Student: The target is FimC, a bacterial chaperone that helps assemble type 1 pili.

Target sequence: MLKQAVFPEDRETLLWLNIRGIPETQEHRKNKLHVVINSKFKFFYRPAGLTEPDYNDLRYEQKGNKINIINNTPFHITVRNFTVNDKEYTVSDMIVPFESLTVPLTAIHSNDTITASYISDFGGIISKPVTFKK

Starting antibody Fv: VH: QVQLVQSGAEVKKPGSSVKVSCKASGYFFTDHAISWVRQAPGQGLEWIGGINTVIDIPNYNAKFQGRVTITVDKSTTTAYMELSSLRSEDTAVYFCARPHNQGVSGRLQVWGQGTTVTVSS VL: DIQMTQSPSSLSASVGDRVTITCKASQSINSEVAWYQQKPGKAPKFLIYAEYIMGSGVPDRFSGSGSGTDFTLTISSLQPEDFATYFCQQDHDNVATFGQGTKLEIK

Predicted structure:
């Protein structure tokens, strides 16, 4: 299947693999340990012409008491959290290339400090100030 | 203008099969899975299964395993759901829906208009 | 499989009311719950995921809360267009499961 797949060359592709546990036909015996594995794995195909995400390319819009995060990159962007005046809001989600994610926030005031944090390719945390375009 | 447009209503006899199409447009087809959900008259929503659109690997609700086949045609950006051995309780509206990524059981952001399938003797 | 149990099954309310719909999972699903609105004859519409992800065009009066097994959808001030059936859905494993629905009717 994967050997015959055609992947776009101008963006990252996500593969979501489900690995089901040990076959369901195994007999369950009294006093035996029965192990069932049920796992999801994310696999990313990144074309050779792409390098790495530049988190400065992300854009932000305010829509009422919501923030819209715009992924203007060909990469999947993993959001970790938002911080508004030192209070954290866990988001733990992924934005597909060239798409957006809308997060509800409490009322945003003009002097609030808002920071978005992301998980990099190497597992590090990247924090960026949120500034809105007019 | 992300859209999922489904094939038209079907009337089927018990024991036959139905194949519903779902044409996707307005986004890059291999960025998202396609899932199928049905709703019997006056009833709730029931997930049938979904398919990874990159590698064509479906995942089915165990209730439908053995009777359902979900496929995609990348060249036409169209998903299909075929349900065999139809019974009267399969009478429902069948929806395709697009999850937020390639996870077939993920949150369903965009929905097709629905396809009414009526199974009558 | 994870079961999702909604309550109430139906609810009558007036415009301007604060409405609360609950959903209980048969096991912990952390915060991995989605909510949908469905009007008669229409496809469901995605509203909110967990407490922190909103659907496109969803008004600010909708909010989600909860973690573990108990989840709540709140409409802070009911509008005429909010009369519909609401569903929760778990996104914790690789099998999506919906609650049975809550029909919200005008009093």

Where does the antibody sit?

Tutor: On a site made mostly of strands, where hydrophobic target residues such as F7, L14, L15 and W16 lie among charged ones such as R11, K40 and E99. Every structure and binding effect we discuss is computed, and none is measured. HC and LC mark the antibody's heavy and light chains, and numbering is sequential along each chain.

Student: The starting design is our reference until a candidate beats it. What happens with HC I55Y, in CDR-H2, where isoleucine rests against target L2?

Tutor: That candidate is far less likely to bind, by the model, so isoleucine stays. No reliable pose emerges, leaving no new contacts to read. Perhaps tyrosine's ring is too bulky here.

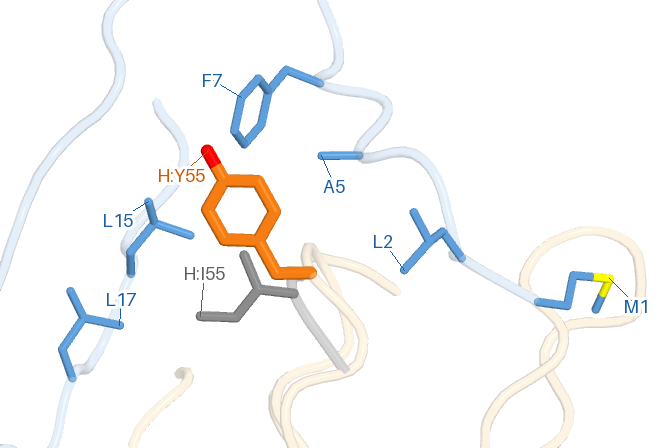
HC I55Y, with the old side chain gray, the new one orange, and target M1, L2, A5, F7, L15 and L17 blue. In every panel, a dashed line is a polar contact in that particular model; only those that persist from model to model count as bonds in the text.

Student: What about HC P99N? This CDR-H3 proline has no stable contact with the target.

Tutor: It is predicted to boost binding, and the candidate becomes the reference. Asparagine makes no lasting contact either, and HC I55 loses touch with target L2, so contacts don't explain the gain. Removing proline's backbone constraint may let the loop settle differently.

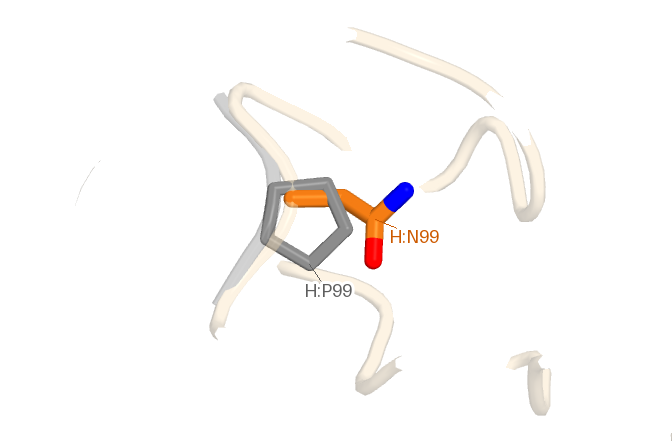
HC P99N, with no target residue near enough to draw.

Student: In CDR-H1, HC H32 lies against target E99 and hydrogen-bonds to it. How does HC H32I fare?

Tutor: It is predicted to diminish binding greatly, and the reference stands. The antibody cannot be placed with confidence. Isoleucine cannot donate a side-chain hydrogen bond, so it probably deprives the target's carboxylate of a partner.

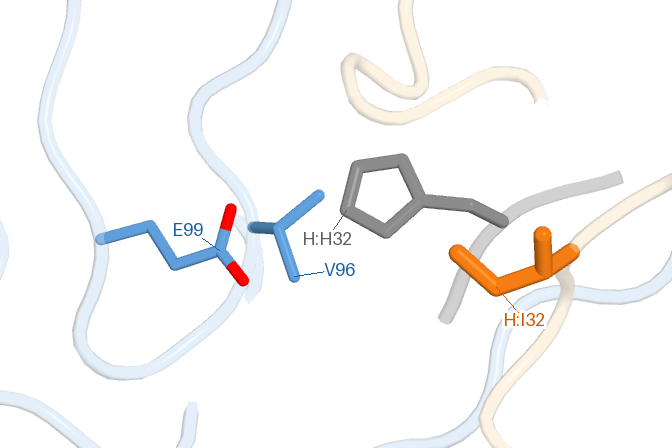
HC H32I beside target V96 and E99.

Student: HC D31A and HC G103N come together. HC D31, in CDR-H1, forms a salt bridge with target R11 but sits near the like charge of target E99. HC G103, in CDR-H3, just grazes target W16. What results?

Tutor: By the model, this candidate is more likely to bind, so both mutations enter the reference. HC A31 only brushes target V96, while HC N103 packs against target W16. Elsewhere, HC R98 loses its salt bridge to target E99, and LC N94 its hydrogen bond to target N38. Added packing or reduced repulsion could be responsible, but this pair cannot separate them.

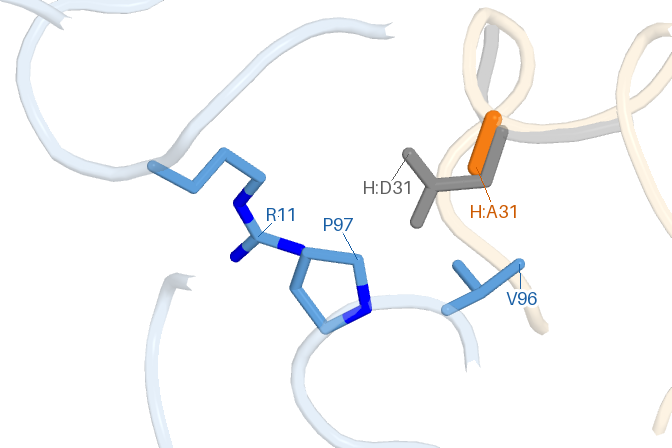
HC D31A with target R11, V96 and P97.

Student: And LC N94D, in CDR-L3, where asparagine leans on target N18?

Tutor: Predicted binding is about the same, so it isn't kept. Aspartate retains that contact and adds a salt bridge to target R20. The cost of stripping water from the charges may cancel their attraction.

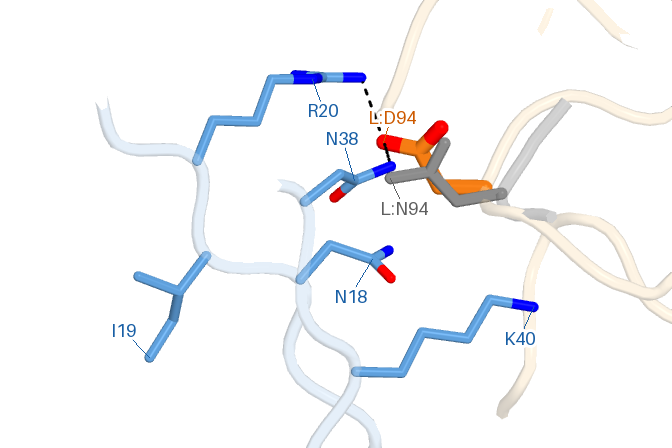
LC N94D among target N18, I19, R20, N38 and K40.

Student: Its neighbor LC V95 has no persistent target contact. What does LC V95I do?

Tutor: The candidate is about as likely to bind, by the model, and valine remains. Isoleucine finds no steady partner either, so its extra carbon presumably has little to act on.

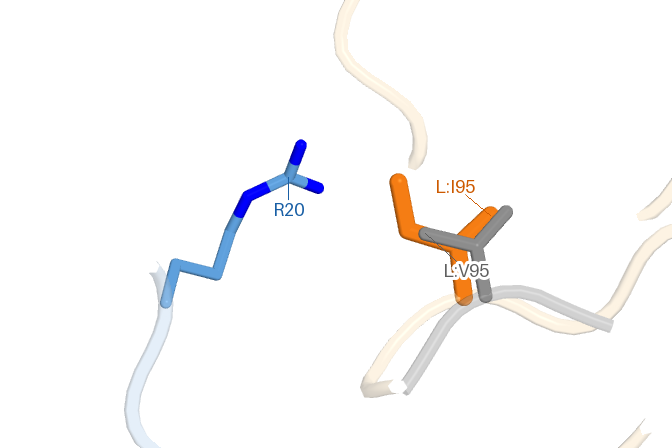
LC V95I with target R20.

Student: In the same loop, LC D93 hydrogen-bonds to target K40 through its backbone. What about LC D93S?

Tutor: Modelled binding hardly changes, and the reference holds. Serine makes the same backbone bond, which suggests the carboxylate contributes little.

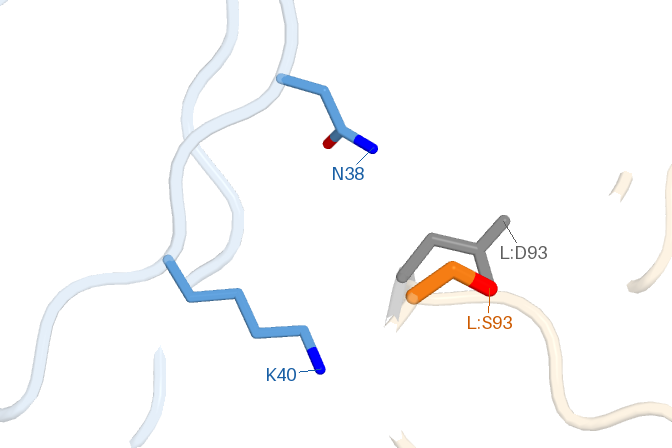
LC D93S near target N38 and K40.

Student: And LC D93F, putting a large ring on the residue that makes that bond to target K40?

Tutor: It is predicted neither to boost nor to diminish binding appreciably, so aspartate stays. The bond persists, and LC H92 gains its own backbone bond to target K40. With acidic, small and aromatic side chains faring alike, this position seems to work through its main chain.

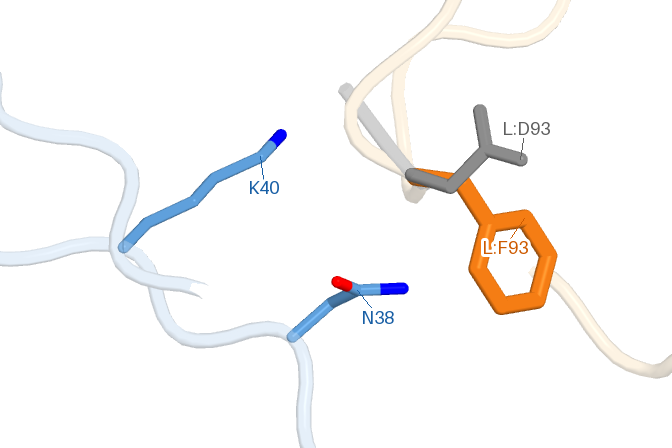
LC D93F near target N38 and K40.

Student: In CDR-H2, HC N52 hydrogen-bonds to the backbone of target W16. How does HC N52D turn out?

Tutor: This candidate is more likely to bind, by the model, and takes over as the reference. Yet the hydrogen bond disappears, and aspartate has no stable target contact. The contacts offer no explanation, and an effect on loop shape or longer-range electrostatics is only a guess.

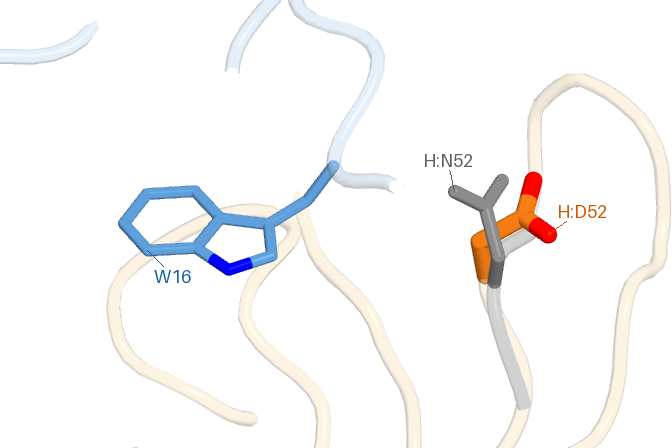
HC N52D beside target W16.

Student: HC H32 still touches and hydrogen-bonds to target E99 in this reference. What does HC H32I do here?

Tutor: Again it is predicted to diminish binding sharply, and histidine is retained. This time there is a pose: isoleucine lies against target V96 and E99, without the hydrogen bond. HC R98 regains its salt bridge to target E99, while LC N94 comes away from target K40. Apparently neither nonpolar packing nor that bridge replaces what histidine provides.

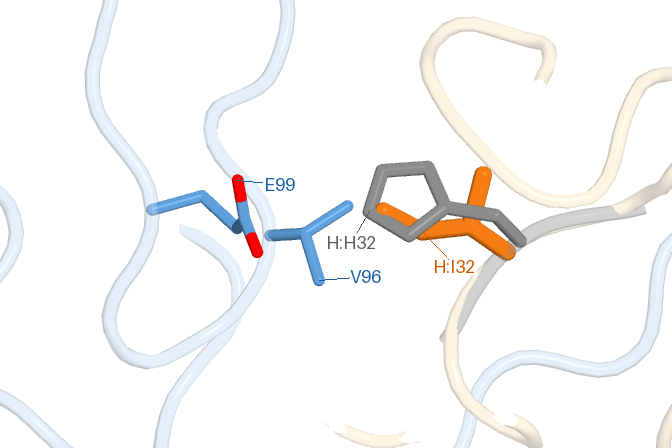
HC H32I with target V96 and E99.

Student: LC M54, in CDR-L2, contacts target T102 and P104 and shares a backbone-to-backbone hydrogen bond with that threonine. What about LC M54L?

Tutor: Predicted binding stays roughly level, so methionine remains. Leucine preserves those interactions and also reaches target K66, while LC Y52 picks up target P104 and LC I53 picks up target V91. Either hydrophobic side chain seems adequate while the backbones stay paired.

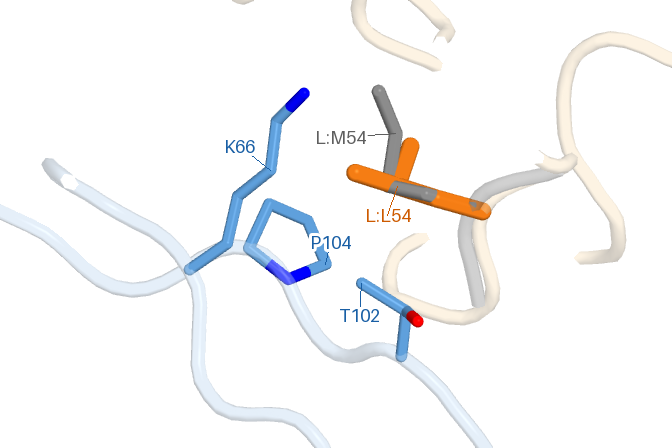
LC M54L with target K66, T102 and P104.

Student: What comes of HC N103I, replacing the asparagine that sits against target W16?

Tutor: The candidate is less likely to bind, by the model, and is set aside. Isoleucine still touches target W16, but HC N101 no longer does. LC D91 also loses a backbone hydrogen bond to target K40, and LC N94 its contact with target N18. A beta-branched side chain may shift CDR-H3 and disturb its neighbors.

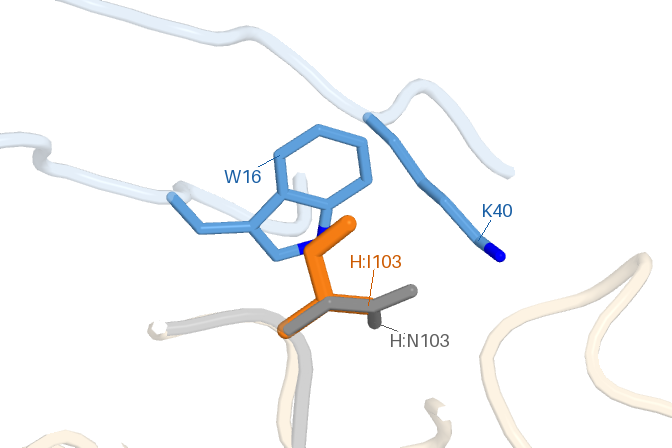
HC N103I beside target W16 and K40.

Student: In the reference, LC N94 rests on target N18 and K40. How about LC N94V?

Tutor: It makes little difference to predicted binding and isn't carried forward. Valine touches target N18, R20, N38 and K40, and LC D93 gains a hydrogen bond to target N38, but HC V54 loses target L15. These changes may offset one another, or the position may simply be tolerant, as aspartate also suggests.

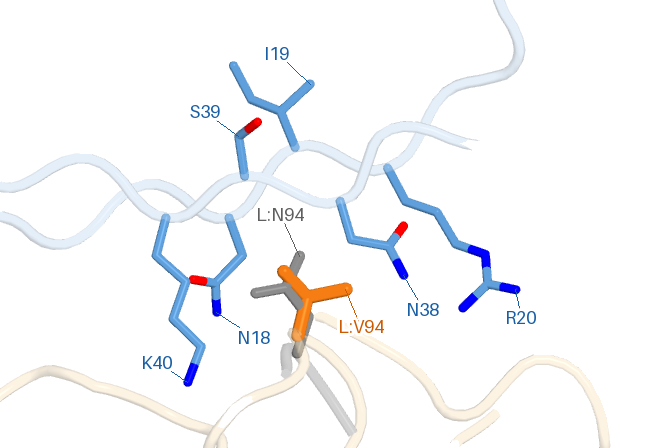
LC N94V among target N18, I19, R20, N38, S39 and K40.

Student: HC A31D restores the starting residue where alanine only skims target V96 and E99. What follows?

Tutor: By the model, the candidate is about equally likely to bind, and alanine stays. Aspartate recovers the salt bridge to target R11 and packs against target V96, but again sits near negatively charged target E99. HC I55 also loses target L2. Attraction and repulsion may balance, which points to HC G103N as the likelier source of the earlier paired gain, although the background now includes HC N52D.

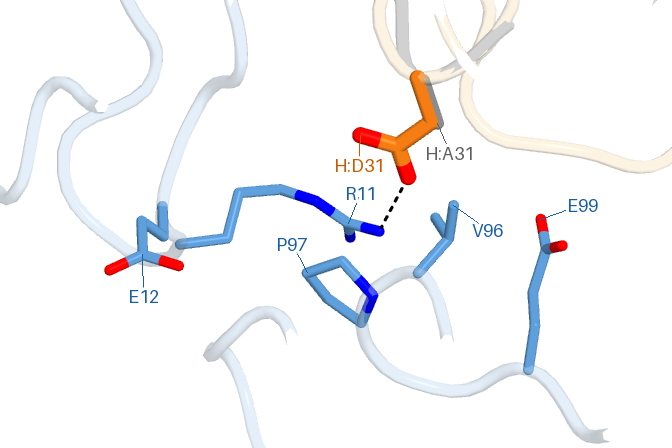
HC A31D with target R11, E12, V96, P97 and E99.

Student: HC V54, in CDR-H2, nestles against target F7, T13 and L15. What does HC V54N do?

Tutor: It is predicted to diminish binding, so valine is kept. Of those partners, asparagine holds only target F7. HC I55 gains contact with that ring, HC N101 trades packing on target W16 for a hydrogen bond, and HC Q102 loses target L14. A polar amide probably suits this largely hydrophobic patch poorly.

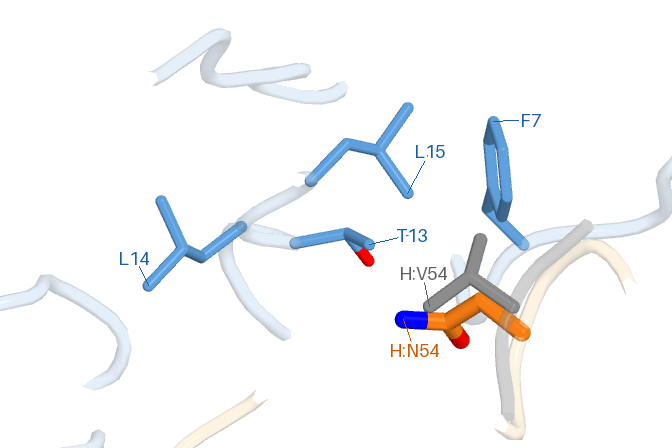
HC V54N with target F7, T13, L14 and L15.

Student: Which design is best overall?

Tutor: The one carrying HC D31A, N52D, P99N and G103N, with LC unchanged. It is far more likely to bind than the starting design, by the model, and its interface is confidently predicted.

Final design: VH: QVQLVQSGAEVKKPGSSVKVSCKASGYFFTAHAISWVRQAPGQGLEWIGGIDTVIDIPNYNAKFQGRVTITVDKSTTTAYMELSSLRSEDTAVYFCARNHNQNVSGRLQVWGQGTTVTVSS VL: DIQMTQSPSSLSASVGDRVTITCKASQSINSEVAWYQQKPGKAPKFLIYAEYIMGSGVPDRFSGSGSGTDFTLTISSLQPEDFATYFCQQDHDNVATFGQGTKLEIK

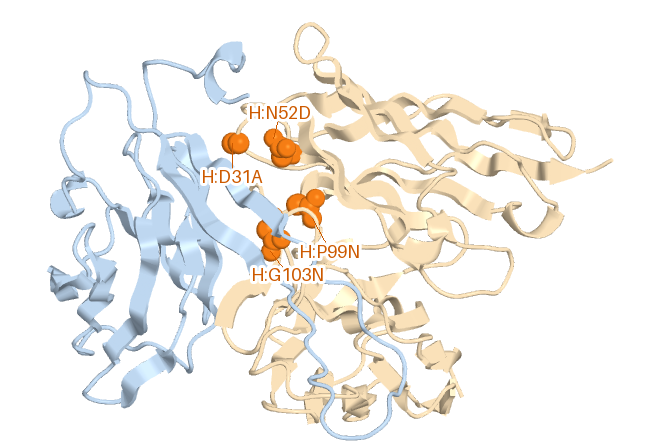
The whole final complex, with the target pale blue, the binder pale orange, and side chains that differ from the start as orange spheres.

Student: So what does this target want from a binder?

Tutor: The predictions favor aliphatic side chains at HC V54 and I55, against target L2, F7 and L15, and histidine at HC 32 to hydrogen-bond with target E99. They prefer asparagine at HC 103 against target W16, with HC N101 and Q102 covering target L14. They also favor HC D52 and N99, for reasons the contacts don't reveal.

The modelled interface further includes salt bridges from HC R107 to target D93 and from LC D60 to target K66, though no mutation tests them. Backbone bonds from LC 54 to target T102 and from LC 93 to target K40 survive the substitutions tried there, and LC 94 and 95 also look tolerant.

The predictions disfavor tyrosine at HC 55, a polar amide at HC 54, and isoleucine at HC 32 or 103. Extra contacts alone, even a salt bridge, are no assurance of better predicted binding.